# Substitutions in a minibinder against HybG

Target, the bacterial hydrogenase maturation factor HybG: MCLSIPSQVVQLHPEDNCVTVDTLGVQRRVSCMLLEEPLNIGDYVLLHIGFVMSKIDEEEAQASLESFRQMVALMPDQDILPC

Starting design, a 65-residue minibinder: SDDELYERGRAKYRRIAEENGYDVSDEEIDDMFSGFAKKYGMSREIFGKEIINSVEFLEEILAAQ

Structure prediction before any mutation:
């Protein structure tokens, strides 16, 4: 899987099936159209190509953020492109 | 237009890859993007909007680091 962005939900937009998420202090509104479970503020999620694909727990979120930071810092040595 | 959004997303993605020393062609990027869109049954319009949003998010994260 490519372009996987670990994020935390900071605002809900149920009328548009979207949420606003935060990754490393940066925020973005993203679609939940592929997710079949409800989200709450504070939930951790993984994004693929701008979609919320799954919920993850805090331990998994921290591991995903560490991997994400390493991949971003070493982009030429990482496969971050979409599959 | 929806085609414009897709092309902008592809161009942004290629630029990020090149800035980090990864050399990819537009054809290679199209192949990867088409695979994802096909897997999830997305229209070109929906995919174009979401790829732009994803690339812009990634760019902002990188700029903030």
């Amino acid at each position: 899987m490519c372009l996987s962005i670990p994020s935390q939900v900071v605002q809900l937009h149920p009328e548009d099936n979207c949420v606003t998420v935060d990754t490393l202090g940066v925020q973005r509104r993203v679609s939940c159209m592929l997710l079949e479970e409800p989200l709450n503020i504070g939930d951790y999620v993984l994004l693929h190509i701008g979609f919320v694909m799954s919920k993850i727990d805090e331990e998994e979120a921290q591991a995903s953020l560490e991997s994400f930071r390493q991949m971003v810092a070493l982009m030429p040595d990482q496969d971050i492109l979409p599959c | 237009s929806d085609d414009e959004l897709y092309e902008r997303g592809r161009a942004k993605y290629r630029r990020i890859a090149e800035e980090n020393g990864y050399d990819v062609s537009d054809e290679e990027i199209d192949d990867m993007f088409s695979g994802f869109a096909k897997k999830y049954g997305m229209s070109r319009e929906i995919f174009g909007k979401e790829i732009i949003n994803s690339v812009e998010f990634l760019e902002e994260i990188l700029a903030a680091q």

The site on HybG combined strand residues such as Thr23, Val26, Arg28 and Phe51 with the loop residues Leu34 and Ile49 and a helix bearing Phe68 and Val72. In the starting design, the binder's third helix lay across the strands, its second helix sat by target Leu34 and Ile49, and its first helix approached the target's C-terminal tail. All structures and binding outcomes here were predicted by computation, not measured.

## Glutamate 60 to leucine

Per the model, glutamate 60 to leucine probably lowered affinity for HybG compared with the starting design. Glu60, in the binder's third helix, had formed a salt bridge with target Arg28. Leucine has no charge to pair with arginine, which may explain why the mutant could not be placed reliably on the target. The starting design was kept.

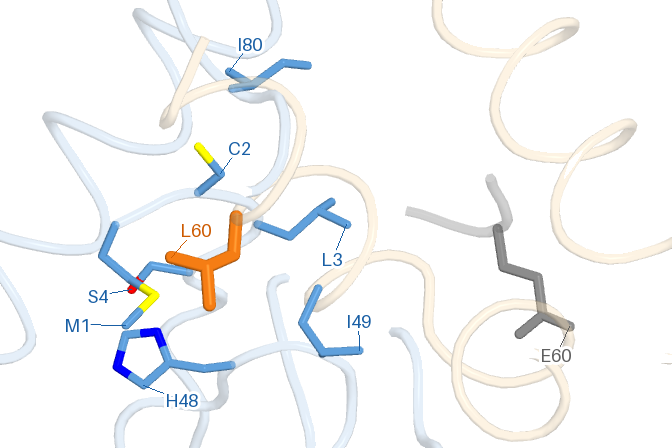
Glutamate 60 to leucine, laid onto the earlier design's pose, with the old side chain gray, the new one orange and target residues including Leu3, His48 and Ile49 blue. Dashes in these pictures mark polar contacts in a single prediction; the text counts only contacts that most of the models share.

## Phenylalanine 47 to methionine

The affinity of the phenylalanine 47 to methionine mutant was estimated to be higher than that of the starting design. Both side chains rested against target Ile49 from the third helix. Binder Phe33 now reached Ile49 too, while binder Ile51 left it and binder Tyr13 left target Leu81. Flexible methionine may have let the neighboring hydrophobic groups settle better than a rigid ring did. The substitution was carried forward.

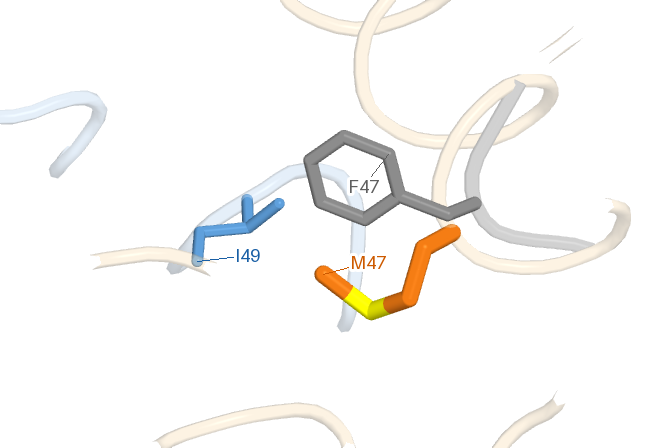
Phenylalanine 47 to methionine, beside target Ile49.

## Phenylalanine 36 to tryptophan and asparagine 53 to aspartate

The computed binding call for phenylalanine 36 to tryptophan with asparagine 53 to aspartate was a loss against the best design so far. Phe36, in the second helix, had nestled among target Leu34, His48, Ile49 and Phe51. Asn53, in the third, had hydrogen-bonded to target Arg28 and the backbone of Arg29. The mutant gave no dependable binding geometry. Extra bulk at 36 or the missing amide donor at 53 could have been responsible, and the pair was dropped.

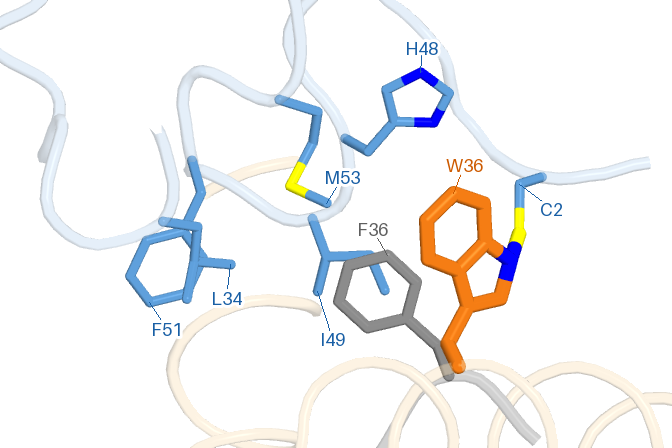
Phenylalanine 36 to tryptophan, among target residues including Leu34, His48, Ile49 and Phe51.

## Isoleucine 61 to valine

Isoleucine 61 to valine was predicted to compromise affinity severely. Near the end of the third helix, Ile61 had fitted against target Thr23, Leu24, Val26 and Phe68. Valine is only one carbon smaller, yet the mutant's position on the target was uncertain, suggesting that this largely nonpolar patch needed to be filled closely. Isoleucine stayed.

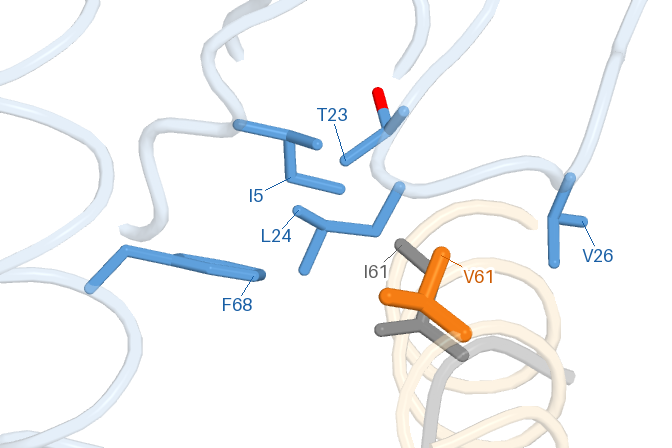
Isoleucine 61 to valine, with target Ile5, Thr23, Leu24, Val26 and Phe68.

## Tyrosine 22 to lysine

Relative to the best design so far, tyrosine 22 to lysine seemed to favor complex formation in the model. In the loop after the first helix, tyrosine had only grazed target Met1, and lysine just brushed target Pro82. Binder Tyr13, Ile16 and Phe36 gained contacts with target Cys2, Leu81 and Met1, respectively, while binder Asn20 and Leu62 lost target Met75. A positive charge may have suited the nearby target Asp77 and Asp79, although no salt bridge appeared. Lys22 was carried forward with Met47.

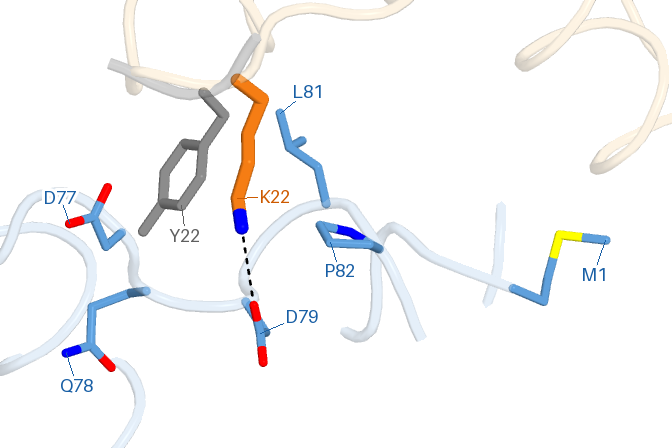
Tyrosine 22 to lysine, with target residues including Met1, Asp77, Asp79 and Pro82.

## Isoleucine 61 to leucine

According to the model, isoleucine 61 to leucine probably lowered affinity sharply. Leucine still met target Thr23, Val26 and Phe68 but missed Leu24. Among other shifts, binder Met47 lost target Ile49 and binder Leu58 lost target Phe68. Since leucine and isoleucine are the same size, the position of the branch likely mattered. The substitution was discarded.

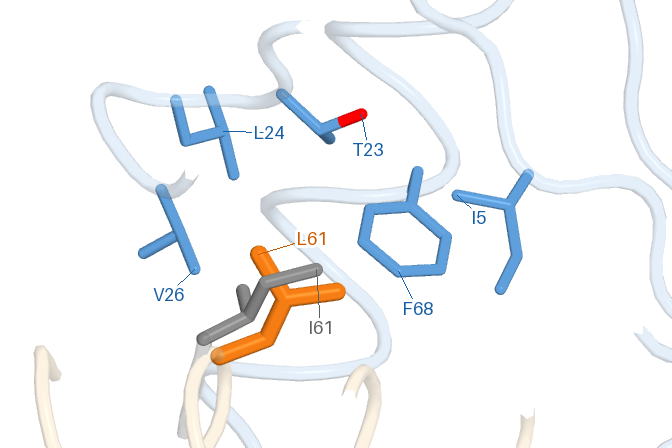
Isoleucine 61 to leucine, with target Ile5, Thr23, Leu24, Val26 and Phe68.

## Asparagine 53 to aspartate and leucine 62 to isoleucine

With asparagine 53 to aspartate and leucine 62 to isoleucine, affinity was estimated to be lower than that of the best design so far. Asp53 made only a backbone hydrogen bond with target Arg28, and the link to target Arg29 disappeared. Ile62, late in the third helix, kept target Val72 and added Met75 and Ile80. Aspartate's side chain cannot donate a hydrogen bond as asparagine's does, which may have outweighed the added packing, but neither substitution was tested alone. Both were dropped.

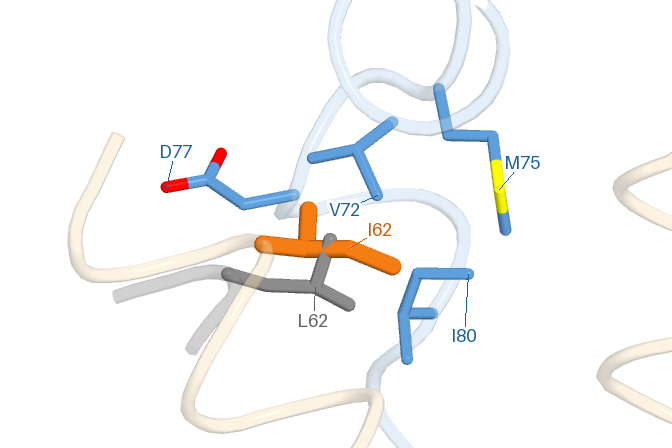
Leucine 62 to isoleucine, with target Val72, Met75, Asp77 and Ile80.

## Alanine 17 to tyrosine and glutamate 50 to tyrosine

The prediction for alanine 17 to tyrosine with glutamate 50 to tyrosine was a loss of binding. In the first helix, Ala17 had scarcely reached target Leu81, whereas Tyr17 lay against target Met1 and hydrogen-bonded to its backbone. In the third helix, Tyr50 kept glutamate's contact with target Phe51 and added Ser31. Binder Phe36 lost target Met1, but the contacts did not readily explain the result. Neither tyrosine was kept.

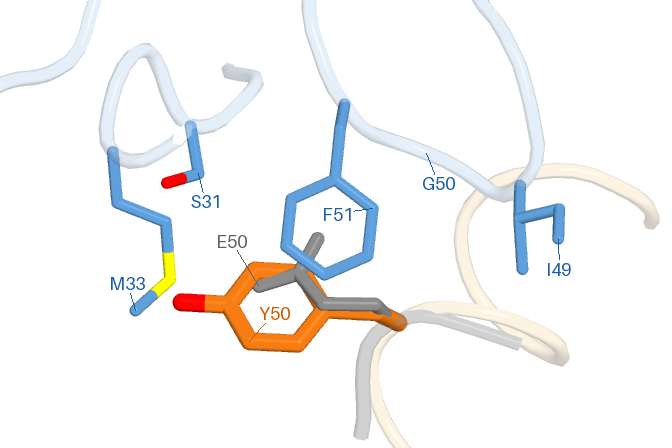
Glutamate 50 to tyrosine, with target residues including Ser31, Met33 and Phe51.

## Phenylalanine 57 to methionine

Phenylalanine 57 to methionine greatly compromised the modelled affinity. From the third helix, the ring had covered target Ile5, Val21, Thr23, Val26, Arg28 and Leu47. Methionine retained Ile5, Arg28 and Leu47 but gave up the rest. A slender chain apparently could not cover these strands as a broad, flat ring did, and phenylalanine stayed.

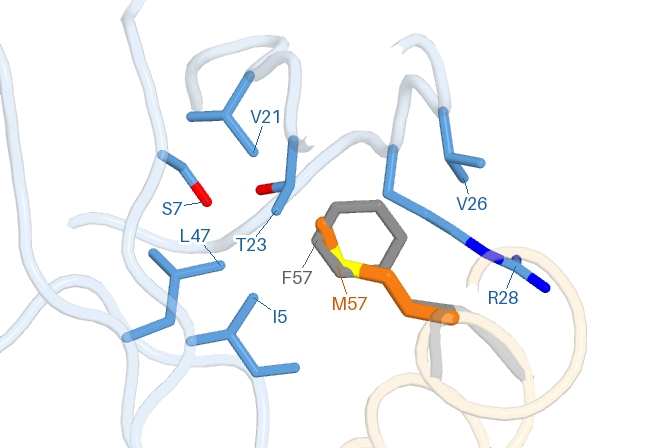
Phenylalanine 57 to methionine, over target residues including Val21, Thr23, Val26 and Arg28.

## Glutamate 60 to tyrosine

Compared with the best design so far, glutamate 60 to tyrosine was predicted to disfavor complex formation strongly. It removed the carboxylate that had paired with target Arg28, and no trustworthy bound arrangement emerged. Together with the leucine mutant, this suggested that position 60 needed its negative charge. Glutamate was retained.

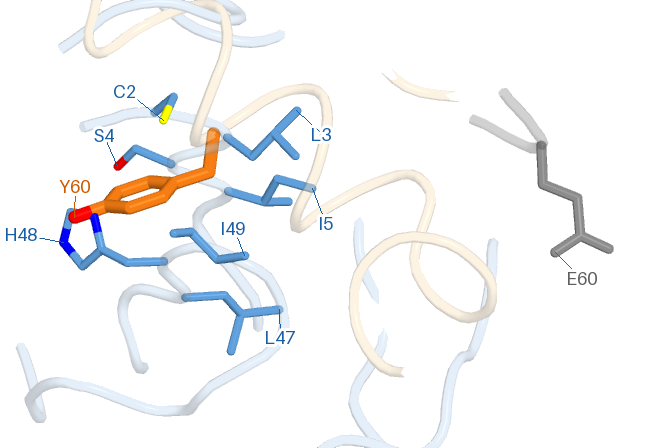
Glutamate 60 to tyrosine, laid onto the earlier design's pose, with target residues including Ile5, Leu47 and His48.

## Tyrosine 40 to asparagine

Per the model, tyrosine 40 to asparagine probably left affinity about the same. Tyr40, in the second helix, had touched target Leu34 and Met53, while asparagine reached only Leu34. Binder Leu62 gained target Met75, and some contacts with the target's termini were lost. The ring at 40 thus appeared dispensable, but the best design so far stayed as it was.

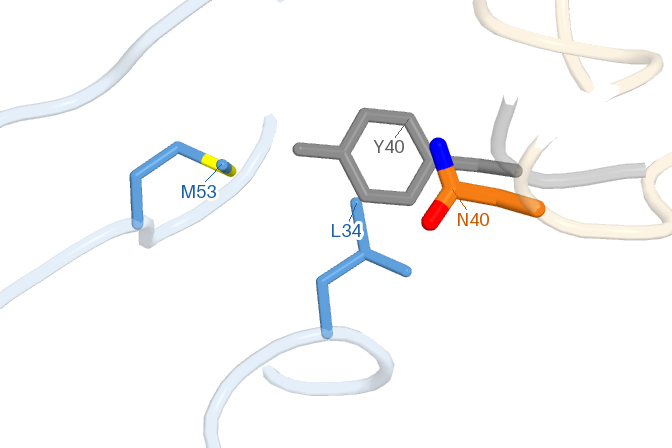
Tyrosine 40 to asparagine, beside target Leu34 and Met53.

## Glutamate 56 to arginine

The glutamate 56 to arginine mutant's affinity was estimated to be far below that of the best design so far. Glu56, a helical turn from Glu60, had also formed a salt bridge with target Arg28. The model could not settle on a complex for the mutant, plausibly because attraction had become repulsion between arginines. The substitution was rejected.

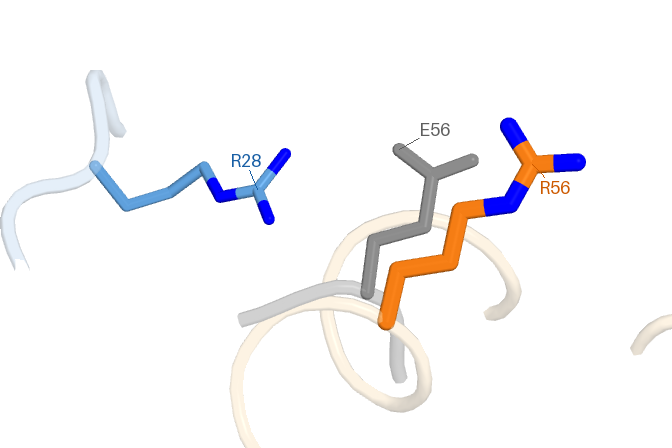
Glutamate 56 to arginine, with target Arg28.

## Glutamate 56 to glutamine

The computed call for glutamate 56 to glutamine was a loss of binding. Glutamine has a similar shape but no charge, and the salt bridge to target Arg28 dwindled to a marginal contact. Removing the charge cost less than reversing it, as an electrostatic role would imply. Glutamate stayed.

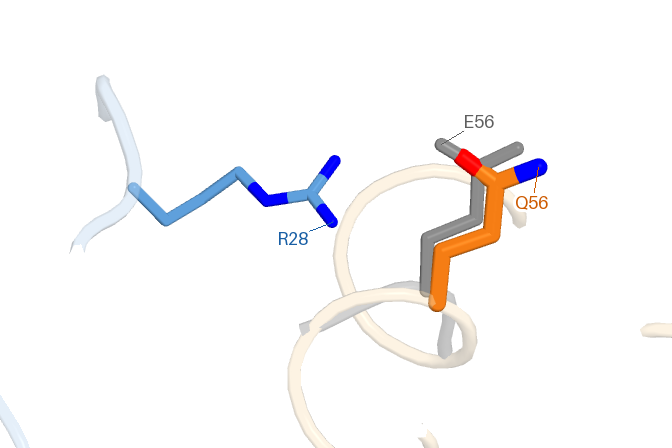
Glutamate 56 to glutamine, with target Arg28.

## Isoleucine 61 to glutamate

Isoleucine 61 to glutamate was expected to compromise affinity heavily. Isoleucine had lain against target Thr23, Leu24, Val26 and Phe68, whereas this mutant could not be positioned with confidence. Burying a carboxylate there would probably strip away its water without offering a countercharge. It was not carried forward.

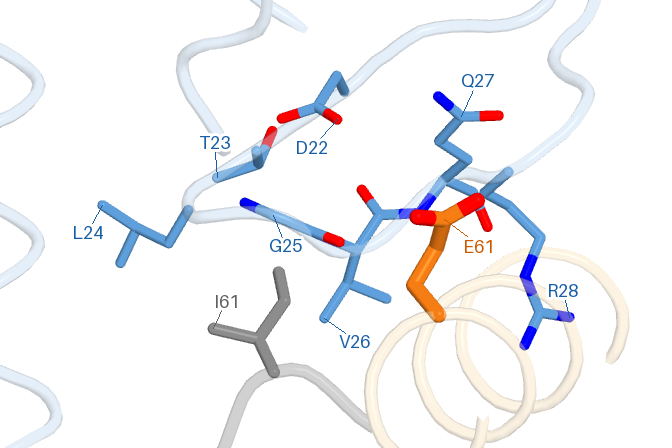
Isoleucine 61 to glutamate, laid onto the earlier design's pose, with target residues including Thr23, Leu24 and Val26.

## Phenylalanine 36 to methionine and phenylalanine 57 to aspartate

Relative to the best design so far, phenylalanine 36 to methionine with phenylalanine 57 to aspartate seemed to disfavor the modelled complex greatly. Phe36 had contacted target Met1, Leu34, Ile49 and Phe51, and Phe57 had covered the strands around target Val21 and Leu47. No reliable complex was obtained without the rings. The earlier methionine mutant at 57 made that position a likely contributor, but the share of position 36 remained unknown. Both phenylalanines were kept.

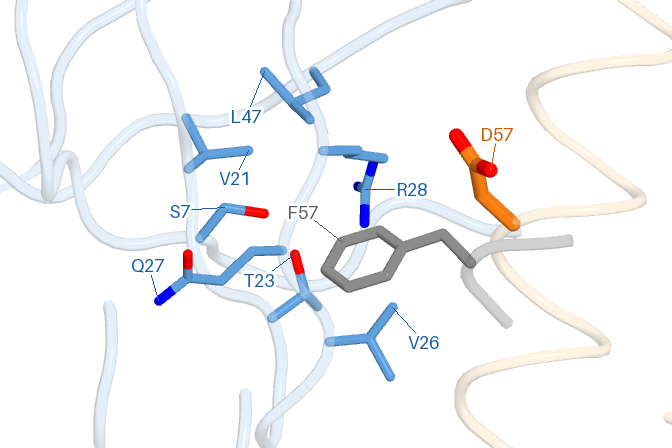
Phenylalanine 57 to aspartate, with target residues including Val21, Val26, Arg28 and Leu47.

## Valine 55 to glycine

By the model's estimate, valine 55 to glycine probably lowered affinity a great deal. Val55 had leaned on target Leu3 from the middle of the third helix, and the mutant's placement was unresolved. Glycine removes that side chain and tends to destabilize helices, so either effect could have contributed. Valine stayed.

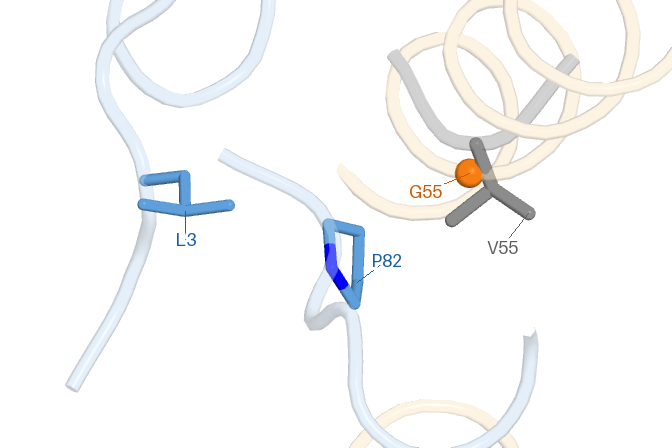
Valine 55 to glycine, with target Leu3 and Pro82.

## Isoleucine 61 to valine in the Lys22 background

Isoleucine 61 to valine, now made with binder Lys22 present, gave an estimated affinity far lower than that of the best design so far. This time a complex could be modelled: valine held target Thr23, Leu24 and Val26 but fell short of Phe68. Binder Asn53 and Ser54 gained hydrogen bonds involving backbone atoms, while binder Ile16 and Phe36 lost some packing. Reaching target Phe68 likely mattered, although the leucine mutant suggested that reach alone was insufficient. Isoleucine was again retained.

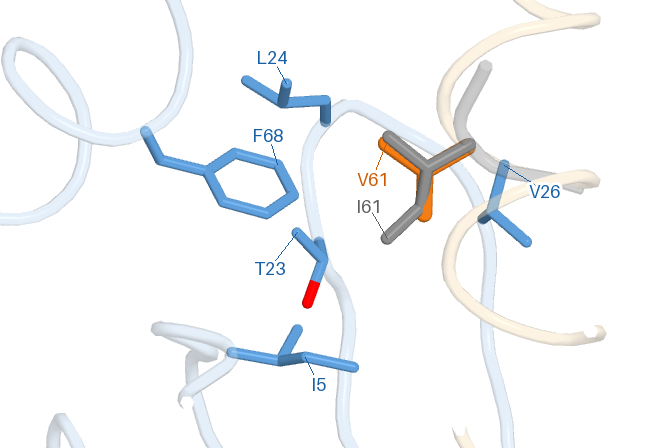
Isoleucine 61 to valine, with target Ile5, Thr23, Leu24, Val26 and Phe68.

## Isoleucine 16 to phenylalanine and glutamate 50 to alanine

The binding call for isoleucine 16 to phenylalanine with glutamate 50 to alanine was a large predicted gain. In the first helix, Ile16 had touched target Leu81, whereas Phe16 lay against target Met75. Ala50 preserved glutamate's contact with target Phe51. Binder Asn20, Lys22 and Phe36 gained target Met75, Leu81 and His48, respectively, while contacts with target Met1, Leu3 and Met33 were lost.

Aromatic rings pack well with methionine, and alanine favors helices while putting no charge beside target Phe51. Either substitution could have helped, and neither was isolated. Both were carried forward.

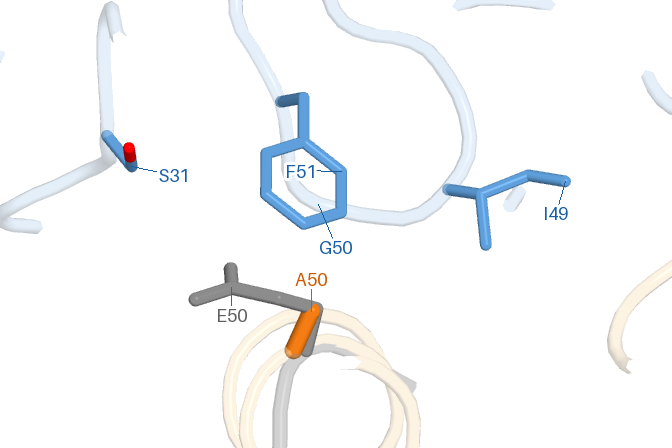
Glutamate 50 to alanine, with target Ser31, Ile49, Gly50 and Phe51.

## Asparagine 53 to alanine

Asparagine 53 to alanine severely compromised the predicted affinity. Asparagine had rested on target Arg28 and hydrogen-bonded both to it and to the Arg29 backbone, but alanine managed only a backbone hydrogen bond with Arg28. Binder Glu56 also lost its salt bridge, and binder Phe57 traded target Thr23 for Ile5. The amide may therefore have helped hold Arg28 in place for its other partners. Asparagine was kept.

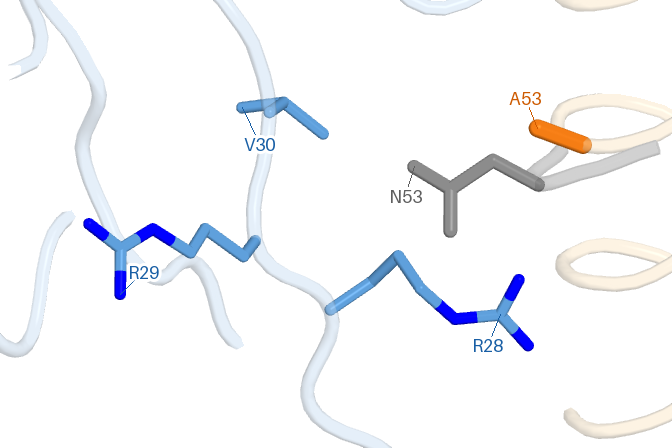
Asparagine 53 to alanine, with target Arg28, Arg29 and Val30.

## The resulting design

The best design overall: SDDELYERGRAKYRRFAEENGKDVSDEEIDDMFSGFAKKYGMSREIMGKAIINSVEFLEEILAAQ

It carried isoleucine 16 to phenylalanine, tyrosine 22 to lysine, phenylalanine 47 to methionine and glutamate 50 to alanine, and was predicted to bind far better than the start. In its confidently modelled interface, binder Lys22 hydrogen-bonded to the backbone of target Met75, Pro76 and Gln78.

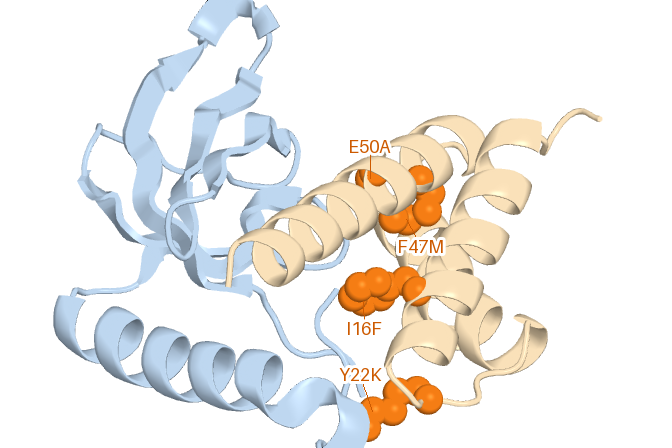
The whole final complex, with the target pale blue, the binder pale orange and the side chains that differ from the start as orange spheres.

## What HybG wanted from a binder

The predictions favored an interface carried by the binder's third helix. Its hydrophobic anchors were an aromatic ring at 57, spread across the target's strands, and isoleucine at 61, fitted against target Thr23, Val26 and Phe68. Around target Arg28, they favored asparagine at 53 and negatively charged glutamates at 56 and 60.

Surrounding positions allowed more change. The predictions preferred flexible methionine at 47 beside target Ile49, lysine at 22 near the target's tail, and phenylalanine at 16 together with alanine at 50. Position 40 tolerated a smaller polar residue. Phenylalanine at 36 was replaced only in double mutants, so its importance remained unsettled.

The changes to avoid, on these predictions, were neutralizing or reversing the charges facing target Arg28, removing the amide at 53 or the ring at 57, and placing glycine at 55. At 61, glutamate and even the close relatives valine and leucine brought large predicted losses.